# Sequential Substitution of a Nanobody Directed at the RseP PDZ Domain

The target was the PDZ domain of the regulator of sigma-E protease RseP from *Escherichia coli*.

Target sequence, numbered sequentially: VRPVVGEIAANSIAAEAQIAPGTELKAVDGIETPDWDAVRLQLVDKIGDESTTITVAPFGSDQRRDVKLDLRHWAFEPDKEDPVSSLGIRPRGP

Starting nanobody, also numbered sequentially rather than by an antibody scheme: QVQLQESGGGVVGPGGSLRLACAFSGRAFEYFEMAWFRQTPGEERDFVAAIGGGPGPGSYGDFVEGRFTITRDNAKNTVNLQMNFLKPEDTADYYCAAKLVFFSSGDYQYWGQGTQVTVSS

The two are predicted to dock like this:
């Protein structure tokens, strides 16, 4: 399933980066993300970093653009929350 | 990127014990489910044991029959497999594997190169 955003939590890292519902995540730091598991794998590799760059395709557009996420305050419990939801992103259902 | 290195293999007599270790190099060890698999030449890999990122118990393949214990030490980024009451049929290459705990696929993404365990009669 293509990694398309369903909802964005208010005051989240994703909201501050201006990621909107309907956006597709194409890459994380240049590594292509064909599905949400690929997104999760790349995000776990960024724990402890100050930022990451996500390549997105906004709703209704083929054009890719890069958005920078500020990760300086990003934290989550590994057995309670996945890295996608911890950024404030709820995947669009099937 | 994640790299896995197994150690602790060797030769032991039937009924003996060995302790395998897997060193995890990479970030965020606690977010990975860790597993051991084994393989004899010409056969497919068999599941041995797995342990999640949290403090819960491990799970085991049926052939283990209570003889092996998987543990992890998140401070040292290691996973261990304590193998007791070893039998000749436990002879195999033992591989460490890692999978992100929230990964929806059942596939393991990272694999070590293996450590040989030989139980000679």
């Amino acid at each position: 399933v293509r990694p398309v955003v369903g909802e964005i939590a208010a005051n989240s890292i994703a909201a501050e980066a201006q990621i909107a519902p309907g956006t597709e995540l194409k890459a994380v730091d240049g590594i292509e993300t064909p599905d949400w598991d690929a997104v999760r794998l790349q995000l776990v590799d960024k724990i402890g970093d100050e930022s990451t760059t996500i390549t997105v395709a906004p709703f209704g557009s083929d054009q890719r653009r890069d958005v920078k996420l500020d990760l300086r305050h990003w934290a989550f419990e590994p057995d309670k929350e996945d890295p996608v939801s911890s950024l404030g992103i709820r995947p669009r259902g099937p | 990127q994640v790299q896995l290195q197994e150690s602790g293999g060797g030769v032991v007599g039937p009924g003996g014990s060995l302790r395998l270790a897997c060193a995890f190099s990479g970030r965020a060890f606690e977010y990975f489910e860790m597993a051991w698999f084994r393989q004899t030449p010409g056969e497919e890999r068999d599941f041995v044991a797995a342990i999640g990122g949290g403090p819960g118990p491990g799970s085991y393949g049926d052939f283990v029959e209570g003889r092996f214990t998987i543990t992890r030490d998140n401070a040292k980024n290691t996973v261990n497999l304590q193998m007791n009451f070893l039998k000749p049929e436990d002879t195999a290459d033992y591989y460490c594997a890692a999978k992100l705990v929230f990964f929806s696929s059942g596939d393991y993404q990272y694999w070590g190169q293996g450590t040989q365990v030989t139980v000679s009669s």

No affinity was measured in the laboratory for any design described here; the structures and the binding outcomes alike are computed predictions.

## 1. Tyr31, Phe102, Ser104 and Tyr110

The first round placed serine at Tyr31 in CDR1 and, in CDR3, histidine at Phe102, leucine at Ser104 and phenylalanine at Tyr110. In the starting design, Tyr31 lay against target Val44, Ile47, Phe76 and Pro78, and its side chain hydrogen-bonded to the backbone of Phe76. Phe102 covered Pro78, Glu81, Asp82 and Pro83, Ser104 hydrogen-bonded to Asp37 through both backbone and side chain, and Tyr110 rested on Leu41.

The set was predicted to leave binding about where it was, so the starting design remained the baseline. Ser31 kept only Val44 and Pro78, while His102 gained a side-chain bond to the backbone of Asp82. Leu104 retained its backbone bond to Asp37, and Phe110 still met Leu41. The polar gain at 102 may have offset part of the lost aromatic surface, though four simultaneous changes cannot be separated.

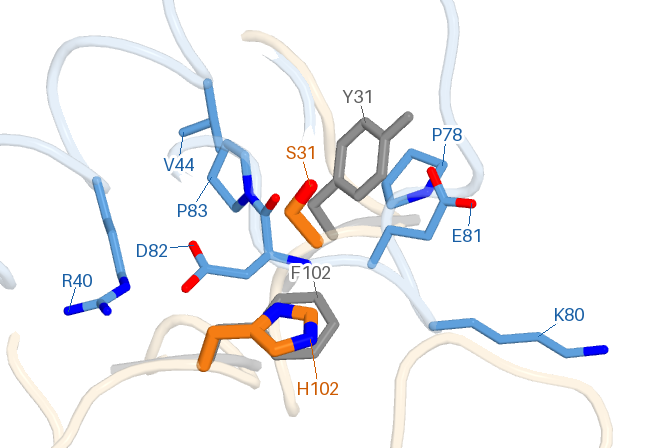
Close-up of histidine in place of Phe102 and serine in place of Tyr31, with the old side chains in gray, the new ones in orange and target residues including Val44, Pro78 and Asp82 in blue. Dashes in these pictures mark polar contacts in a single prediction; only those that persist from model to model count as bonds in the text.

## 2. Ser104 alone

This round put arginine in place of Ser104 in CDR3, the residue bonded to target Asp37 through both its backbone and its side chain.

No real change in binding was predicted, and the baseline stood. Arg104 kept the backbone bond, contacted Asp37 and Arg40, and formed a salt bridge with Asp82. It also brought its positive charge near that of Arg40, and Tyr31 lost its bond to the backbone of Phe76. A plausible reading is that the new attraction was cancelled by the like charge and the lost bond.

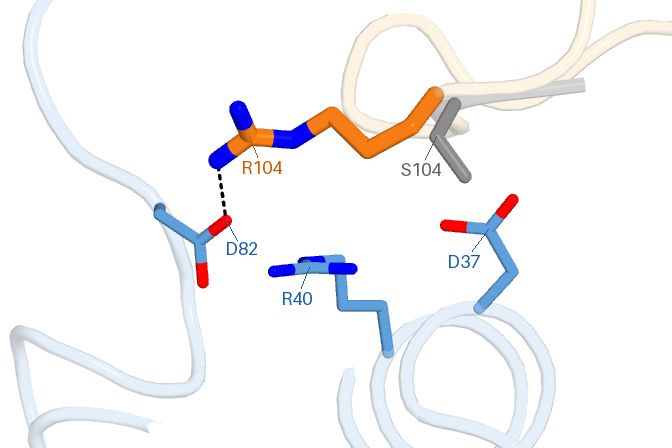
Close-up of arginine in place of Ser104, with target residues Asp37, Arg40 and Asp82.

## 3. Leu100, Phe103, Ser105 and Tyr110

Four CDR3 substitutions followed: serine for Leu100, glutamate for Phe103, arginine for Ser105 and tryptophan for Tyr110. Leu100 had packed against target Arg40, Leu41 and Val44, and Phe103 against Asp37. Ser105 held Asp37 through a backbone hydrogen bond, and Tyr110 touched Leu41.

Together they were predicted to diminish binding, and the baseline was kept. The variant could not be placed reliably, so its new contacts are unknown. Ser100 offers less greasy surface to Leu41 and Val44, and Glu103 would bring negative charge towards Asp37; either could have contributed.

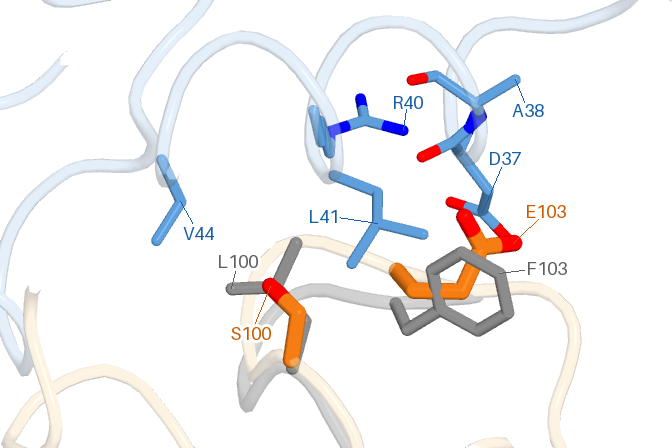
Close-up of serine in place of Leu100 and glutamate in place of Phe103, laid onto the earlier design's pose, with target residues including Asp37, Leu41 and Val44.

## 4. Tyr31, Ser105 and Gln109

Here glutamine replaced Tyr31 in CDR1, while glutamate replaced Ser105 and alanine replaced Gln109 in CDR3. Tyr31 still had its four-residue contact with the target and its bond to the backbone of Phe76. Ser105 bonded to Asp37 through its backbone, and Gln109 had no lasting target contact.

The prediction was a loss, and the baseline again carried forward. No dependable arrangement of the variant emerged. Glutamine lacks the aromatic ring that tyrosine laid on Val44 and Pro78, which may be part of the explanation, as may negative charge at 105 near Asp37.

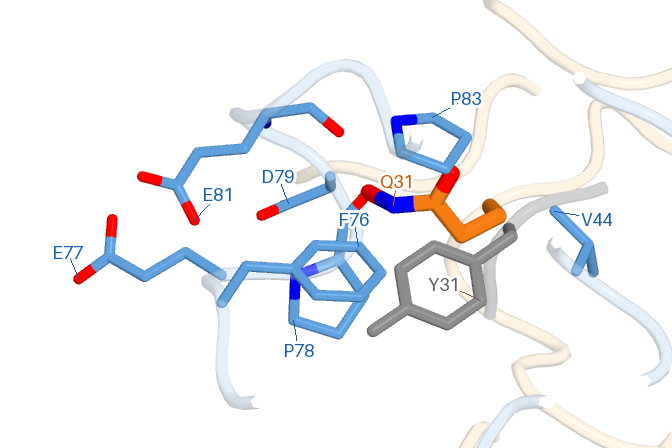
Close-up of glutamine in place of Tyr31, with target residues including Val44, Phe76 and Pro78.

## 5. Leu100 alone

A single substitution set valine in place of Leu100, the CDR3 residue seated on target Arg40, Leu41 and Val44.

This change was predicted to boost binding, and the Val100 design became the baseline. Valine touched the same three residues. Elsewhere, Gly53 and Gly54 in CDR2 gained backbone hydrogen bonds to Asp79, and Phe102 reached Lys80. The smaller side chain perhaps let the surrounding loops settle closer while preserving the hydrophobic contact.

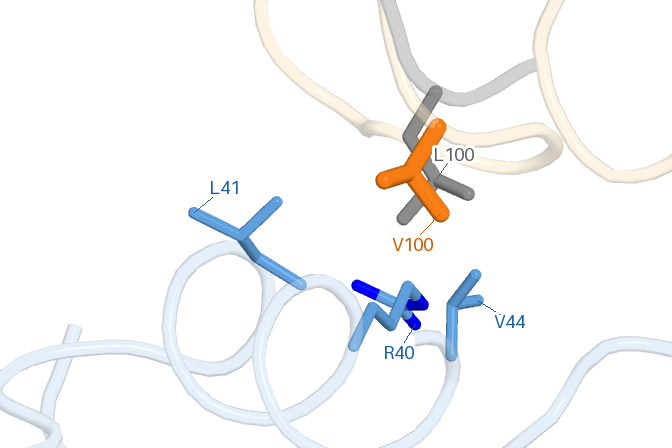
Close-up of valine in place of Leu100, with target residues Arg40, Leu41 and Val44.

## 6. Arg27, Ala28, Tyr31 and Val101

Three CDR1 substitutions, lysine for Arg27, leucine for Ala28 and methionine for Tyr31, were joined by isoleucine for Val101 in CDR3. Arg27 formed a salt bridge with target Asp49 and side-chain bonds to the backbones of Asp45 and Ile47. Ala28 touched Ile47, Tyr31 kept its earlier contacts, and Val101 only grazed Pro78, Asp79 and Pro83.

A large loss was predicted, leaving the baseline unchanged. The new interface could not be modelled with confidence. Lysine keeps the positive charge but has fewer hydrogen-bonding groups than arginine, and methionine has no ring, so CDR1 may have lost much of its hold.

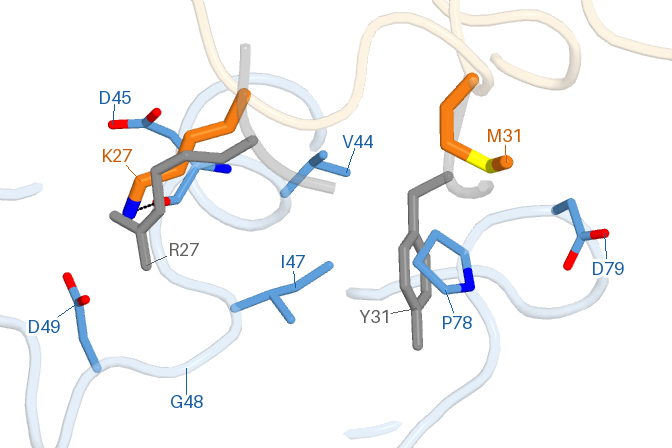
Close-up of methionine in place of Tyr31 and lysine in place of Arg27, with target residues including Val44, Asp45, Ile47 and Asp49.

## 7. Tyr31, Gly54 and Phe103

The next set comprised leucine for Tyr31, aspartate for Gly54 in CDR2 and tryptophan for Phe103 in CDR3. Tyr31 still bridged target Val44, Ile47, Phe76 and Pro78, Gly54 made a backbone bond to Asp79, and Phe103 lay on Asp37, Arg40 and Leu41.

Binding was predicted to fall sharply, and the baseline did not move. Again the contacts of the variant could not be assigned. Aspartate at 54 would have put a negative charge close to Asp79, a likely source of repulsion, although the other two changes may have mattered as much.

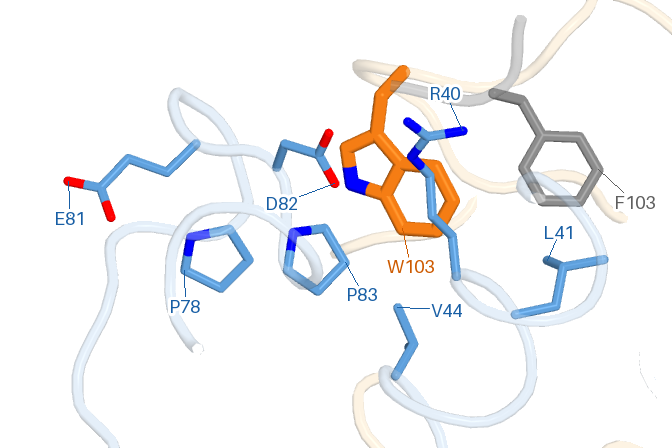
Close-up of tryptophan in place of Phe103, with target residues including Arg40, Leu41 and Val44.

## 8. Gly52, Phe103 and Tyr110

Proline was introduced at Gly52 in CDR2, tyrosine at Phe103 and histidine at Tyr110. Gly52 had only a marginal contact with target Asp79, Phe103 covered Asp37, Arg40 and Leu41, and Tyr110 sat on Leu41.

The combination was expected to hurt binding badly, so the baseline persisted. Its interface was left unresolved by the modelling. Proline is rigid where glycine is flexible, and histidine is a more polar partner for Leu41; both are possible causes, neither isolated.

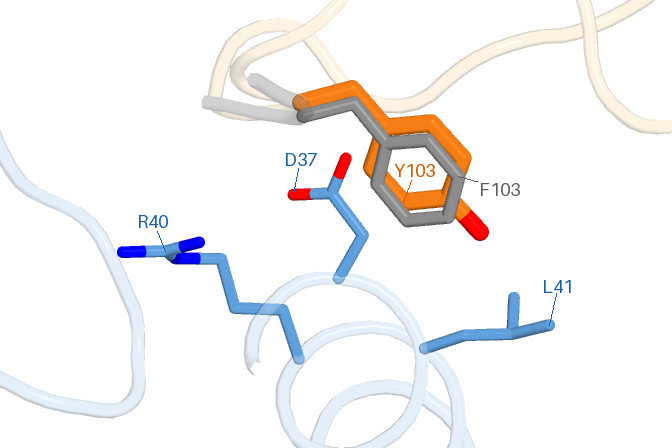
Close-up of tyrosine in place of Phe103, with target residues Asp37, Arg40 and Leu41.

## 9. Val100 and Phe102

Two neighbouring hydrophobic positions in CDR3 were altered, with alanine for Val100 and leucine for Phe102. Val100 rested on target Arg40, Leu41 and Val44. Phe102 ran along Asp79 to Pro83 and bonded to Arg40 through its backbone.

A severe predicted loss followed, and Val100 and Phe102 stayed in the baseline. The pose was too uncertain to describe. Both replacements remove hydrophobic bulk or aromatic surface, which probably weakened this part of the interface.

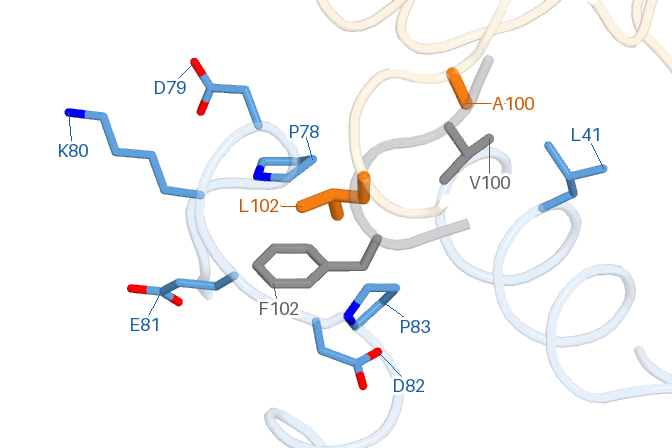
Close-up of leucine in place of Phe102 and alanine in place of Val100, with target residues including Leu41, Asp79, Asp82 and Pro83.

## 10. Phe102 and Tyr110

Leucine entered at both Phe102 and Tyr110. The first still spanned target Asp79 to Pro83, with its backbone bond to Arg40; the second contacted Leu41.

This pair was predicted to weaken binding, and the baseline was retained. Leu102 met only Asp79 and Lys80, whereas Leu110 continued to touch Leu41. Phe32 and Gln109 gained contacts, but Gly53 lost its bond to Asp79. The shrunken footprint at 102 is the likelier explanation, since Leu110 kept its partner.

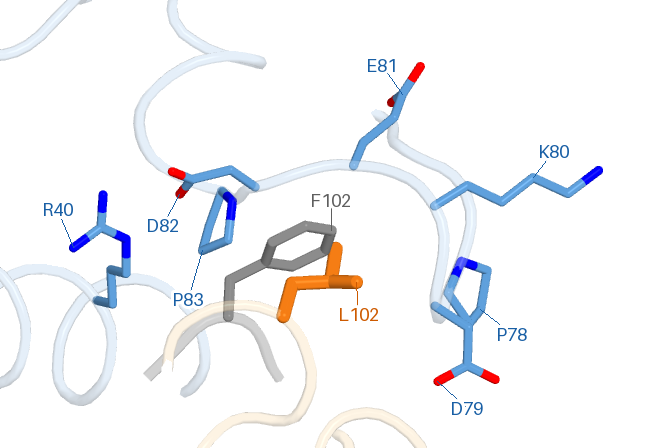
Close-up of leucine in place of Phe102, with target residues including Arg40, Asp79, Lys80 and Pro83.

## 11. Ala28 and Ser104

Asparagine took the place of Ala28 in CDR1, and glutamate that of Ser104 in CDR3. Ala28 had touched target Ile47; Ser104 had bonded to Asp37 through backbone and side chain.

The two were predicted to help binding, and both passed into the baseline. Asn28 bonded through its side chain to the backbones of Val44 and Ile47. Glu104 kept the backbone bond to Asp37 and formed a salt bridge with Arg40, despite lying near the like charge of Asp37. Added polar pairing at both sites fits the gain, but their shares are unknown.

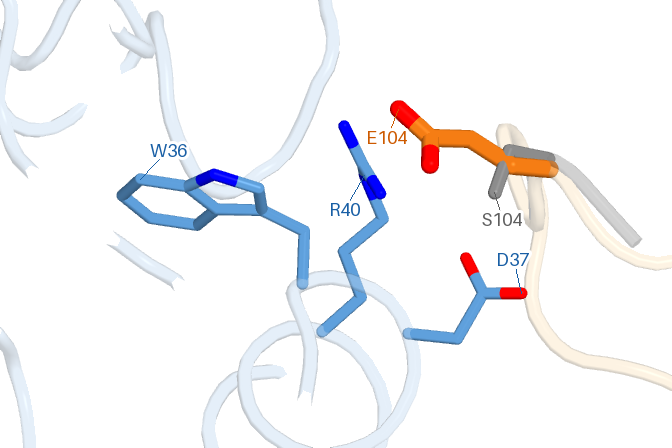
Close-up of glutamate in place of Ser104, with target residues Trp36, Asp37 and Arg40.

## 12. Phe102 alone

Tryptophan replaced Phe102 as a lone substitution. The phenylalanine had covered target Asp79 to Pro83 and held Arg40 through its backbone.

Binding was predicted to decline, and Phe102 remained in the baseline. Trp102 reached Val44, Phe76, Pro78, Asp82 and Pro83, with side-chain bonding to the backbones of Pro78 and Glu81. Meanwhile, Tyr31 lost its contacts with Phe76, and Gly53 its bond to Asp79. The bulkier ring may have displaced its neighbours, costing more than it gained.

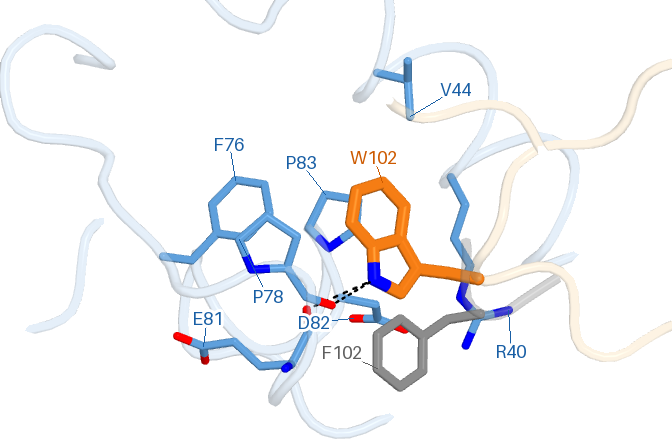
Close-up of tryptophan in place of Phe102, with target residues including Val44, Phe76, Pro78 and Glu81.

## 13. Gly52, Pro55, Gly58 and Phe102

Tryptophan was again placed at Phe102, now with serine for Gly52, glycine for Pro55 and threonine for Gly58, all three in CDR2. Gly52 barely met target Asp79, neither Pro55 nor Gly58 had a steady contact, and Phe102 had its previous footprint.

A gain was predicted this time, and all four substitutions joined the baseline. Ser52 hydrogen-bonded to Asp79. Trp102 lay on Lys80, Glu81, Asp82 and Pro83 and bonded through its side chain to the backbones of Pro78 and Glu81. The altered CDR2 possibly made room for the tryptophan or compensated for its cost; which of its three changes mattered is unresolved.

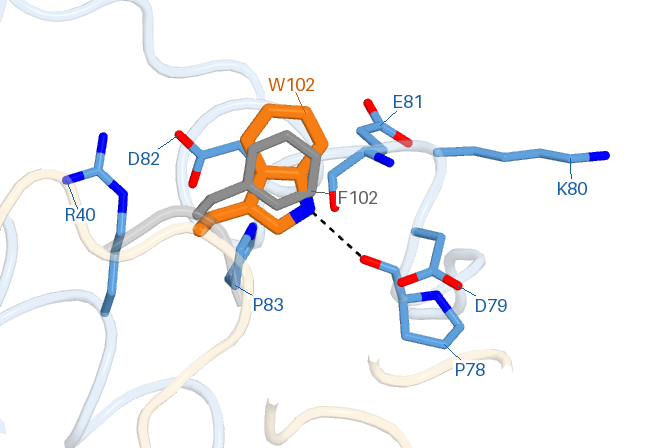
Close-up of tryptophan in place of Phe102, with target residues including Pro78, Lys80, Glu81 and Asp82.

## 14. Ser52, Gly53, Trp102 and Glu104

This round combined arginine for Ser52, threonine for Gly53, phenylalanine for Trp102 and arginine for Glu104. Ser52 and Gly53 both bonded to target Asp79, Trp102 held the Pro78 to Pro83 stretch, and Glu104 was paired with Arg40.

The predicted loss was large, and the baseline was untouched. Arg52 did form a salt bridge with Asp79, and Thr53 a side-chain bond to it. Arg104, however, faced Arg40 with like charge, and Phe102 lacked the tryptophan's bonds to the target backbone. The charge reversal at 104 offers one reasonable cause.

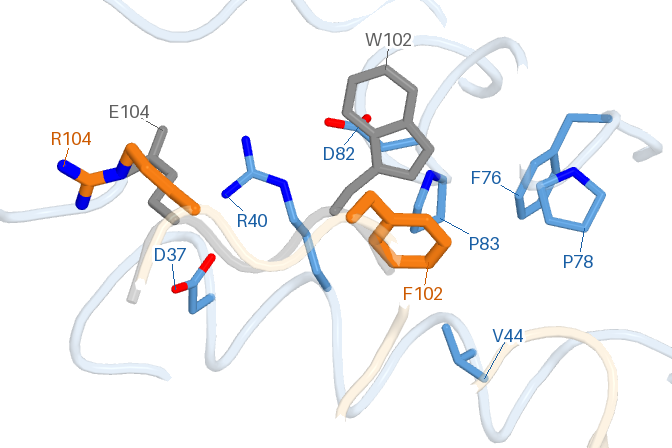
Close-up of phenylalanine in place of Trp102 and arginine in place of Glu104, with target residues including Asp37, Arg40, Pro78 and Asp82.

## 15. Val101 alone

Histidine was substituted for Val101 in CDR3, a residue with only slight contact to target Pro78 and Asp79.

Despite that modest role, the change was expected to hurt binding greatly, and Val101 was kept. His101 made the same faint contacts, and Ser105 even gained a side-chain bond to Asp37. The contacts therefore do not explain the result.

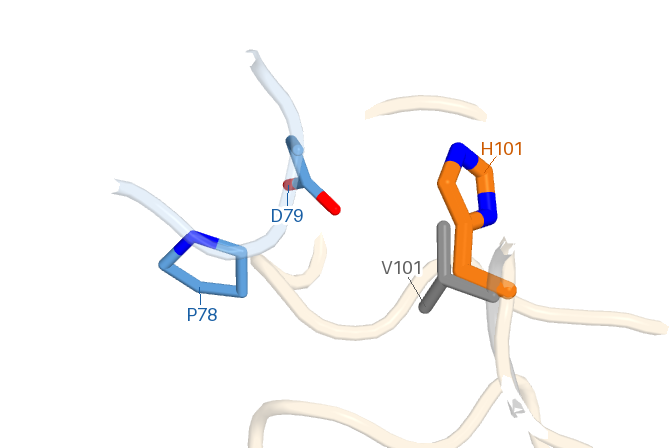
Close-up of histidine in place of Val101, with target residues Pro78 and Asp79.

## 16. Val101, Phe103 and Tyr110

Isoleucine replaced Val101, alanine replaced Phe103 and leucine replaced Tyr110, all in CDR3. Val101 grazed target Pro78 and Asp79, Phe103 covered Asp37, Arg40 and Leu41, and Tyr110 rested on Leu41.

The trio was predicted to improve binding and was adopted into the baseline. Ile101 had no steady contact, Ala103 only brushed Asp37, and Leu110 stayed on Leu41. Trp102 gained Val44, Phe76 and Pro78, although Asn28 and Tyr31 each lost a hydrogen bond. Removing the bulky ring at 103 may have allowed Trp102 to shift, but the three effects were not separated.

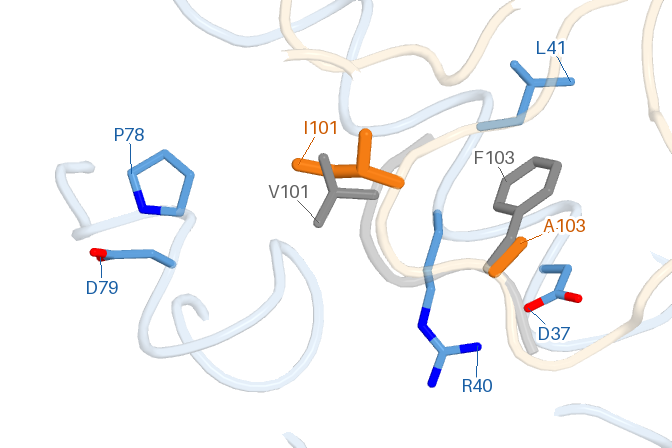
Close-up of alanine in place of Phe103 and isoleucine in place of Val101, with target residues including Asp37, Arg40, Leu41 and Pro78.

## The final design

The design from round 16 was the overall best, with predicted binding far better than that of the starting nanobody.

Final nanobody sequence: QVQLQESGGGVVGPGGSLRLACAFSGRNFEYFEMAWFRQTPGEERDFVAAISGGGGPTSYGDFVEGRFTITRDNAKNTVNLQMNFLKPEDTADYYCAAKVIWAESGDYQLWGQGTQVTVSS

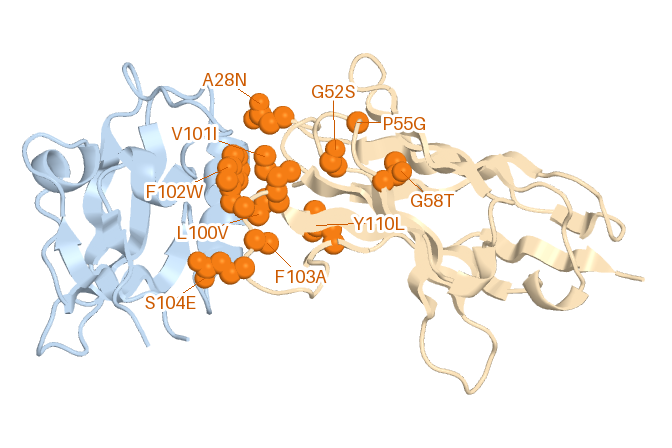
The whole final complex, with the target in pale blue, the binder in pale orange and the side chains that differ from the start as orange spheres.

## What this target wants from a binder

The predictions favor a compact hydrophobic residue at binder position 100, against target Leu41 and Val44. Valine surpassed leucine on its own, while serine and alanine appeared only in losing combinations. At 102 they favor a broad aromatic side chain along Pro78 to Pro83, but tryptophan helped only alongside the CDR2 changes, and leucine fell short in both its combinations. Leucine at 110 suits Leu41, though it featured in one loss and one gain.

Polar and charged groups belong at the edges. Arg27 faces Asp49, Asn28 reaches the target backbone, and glutamate at 104 pairs with Arg40; arginine at 104 brought no gain alone and accompanied a large loss later. Tyr31 is best kept, since none of its four replacements took part in a predicted gain.

The predictions advise against histidine at 101, a clear single-substitution loss, and, more tentatively, against added negative charge near Asp37 or Asp79. Glutamate at 104 is the exception, having Arg40 within reach. Bulk at 103 seems unnecessary once Trp102 is in place, though that inference rests on a combined change.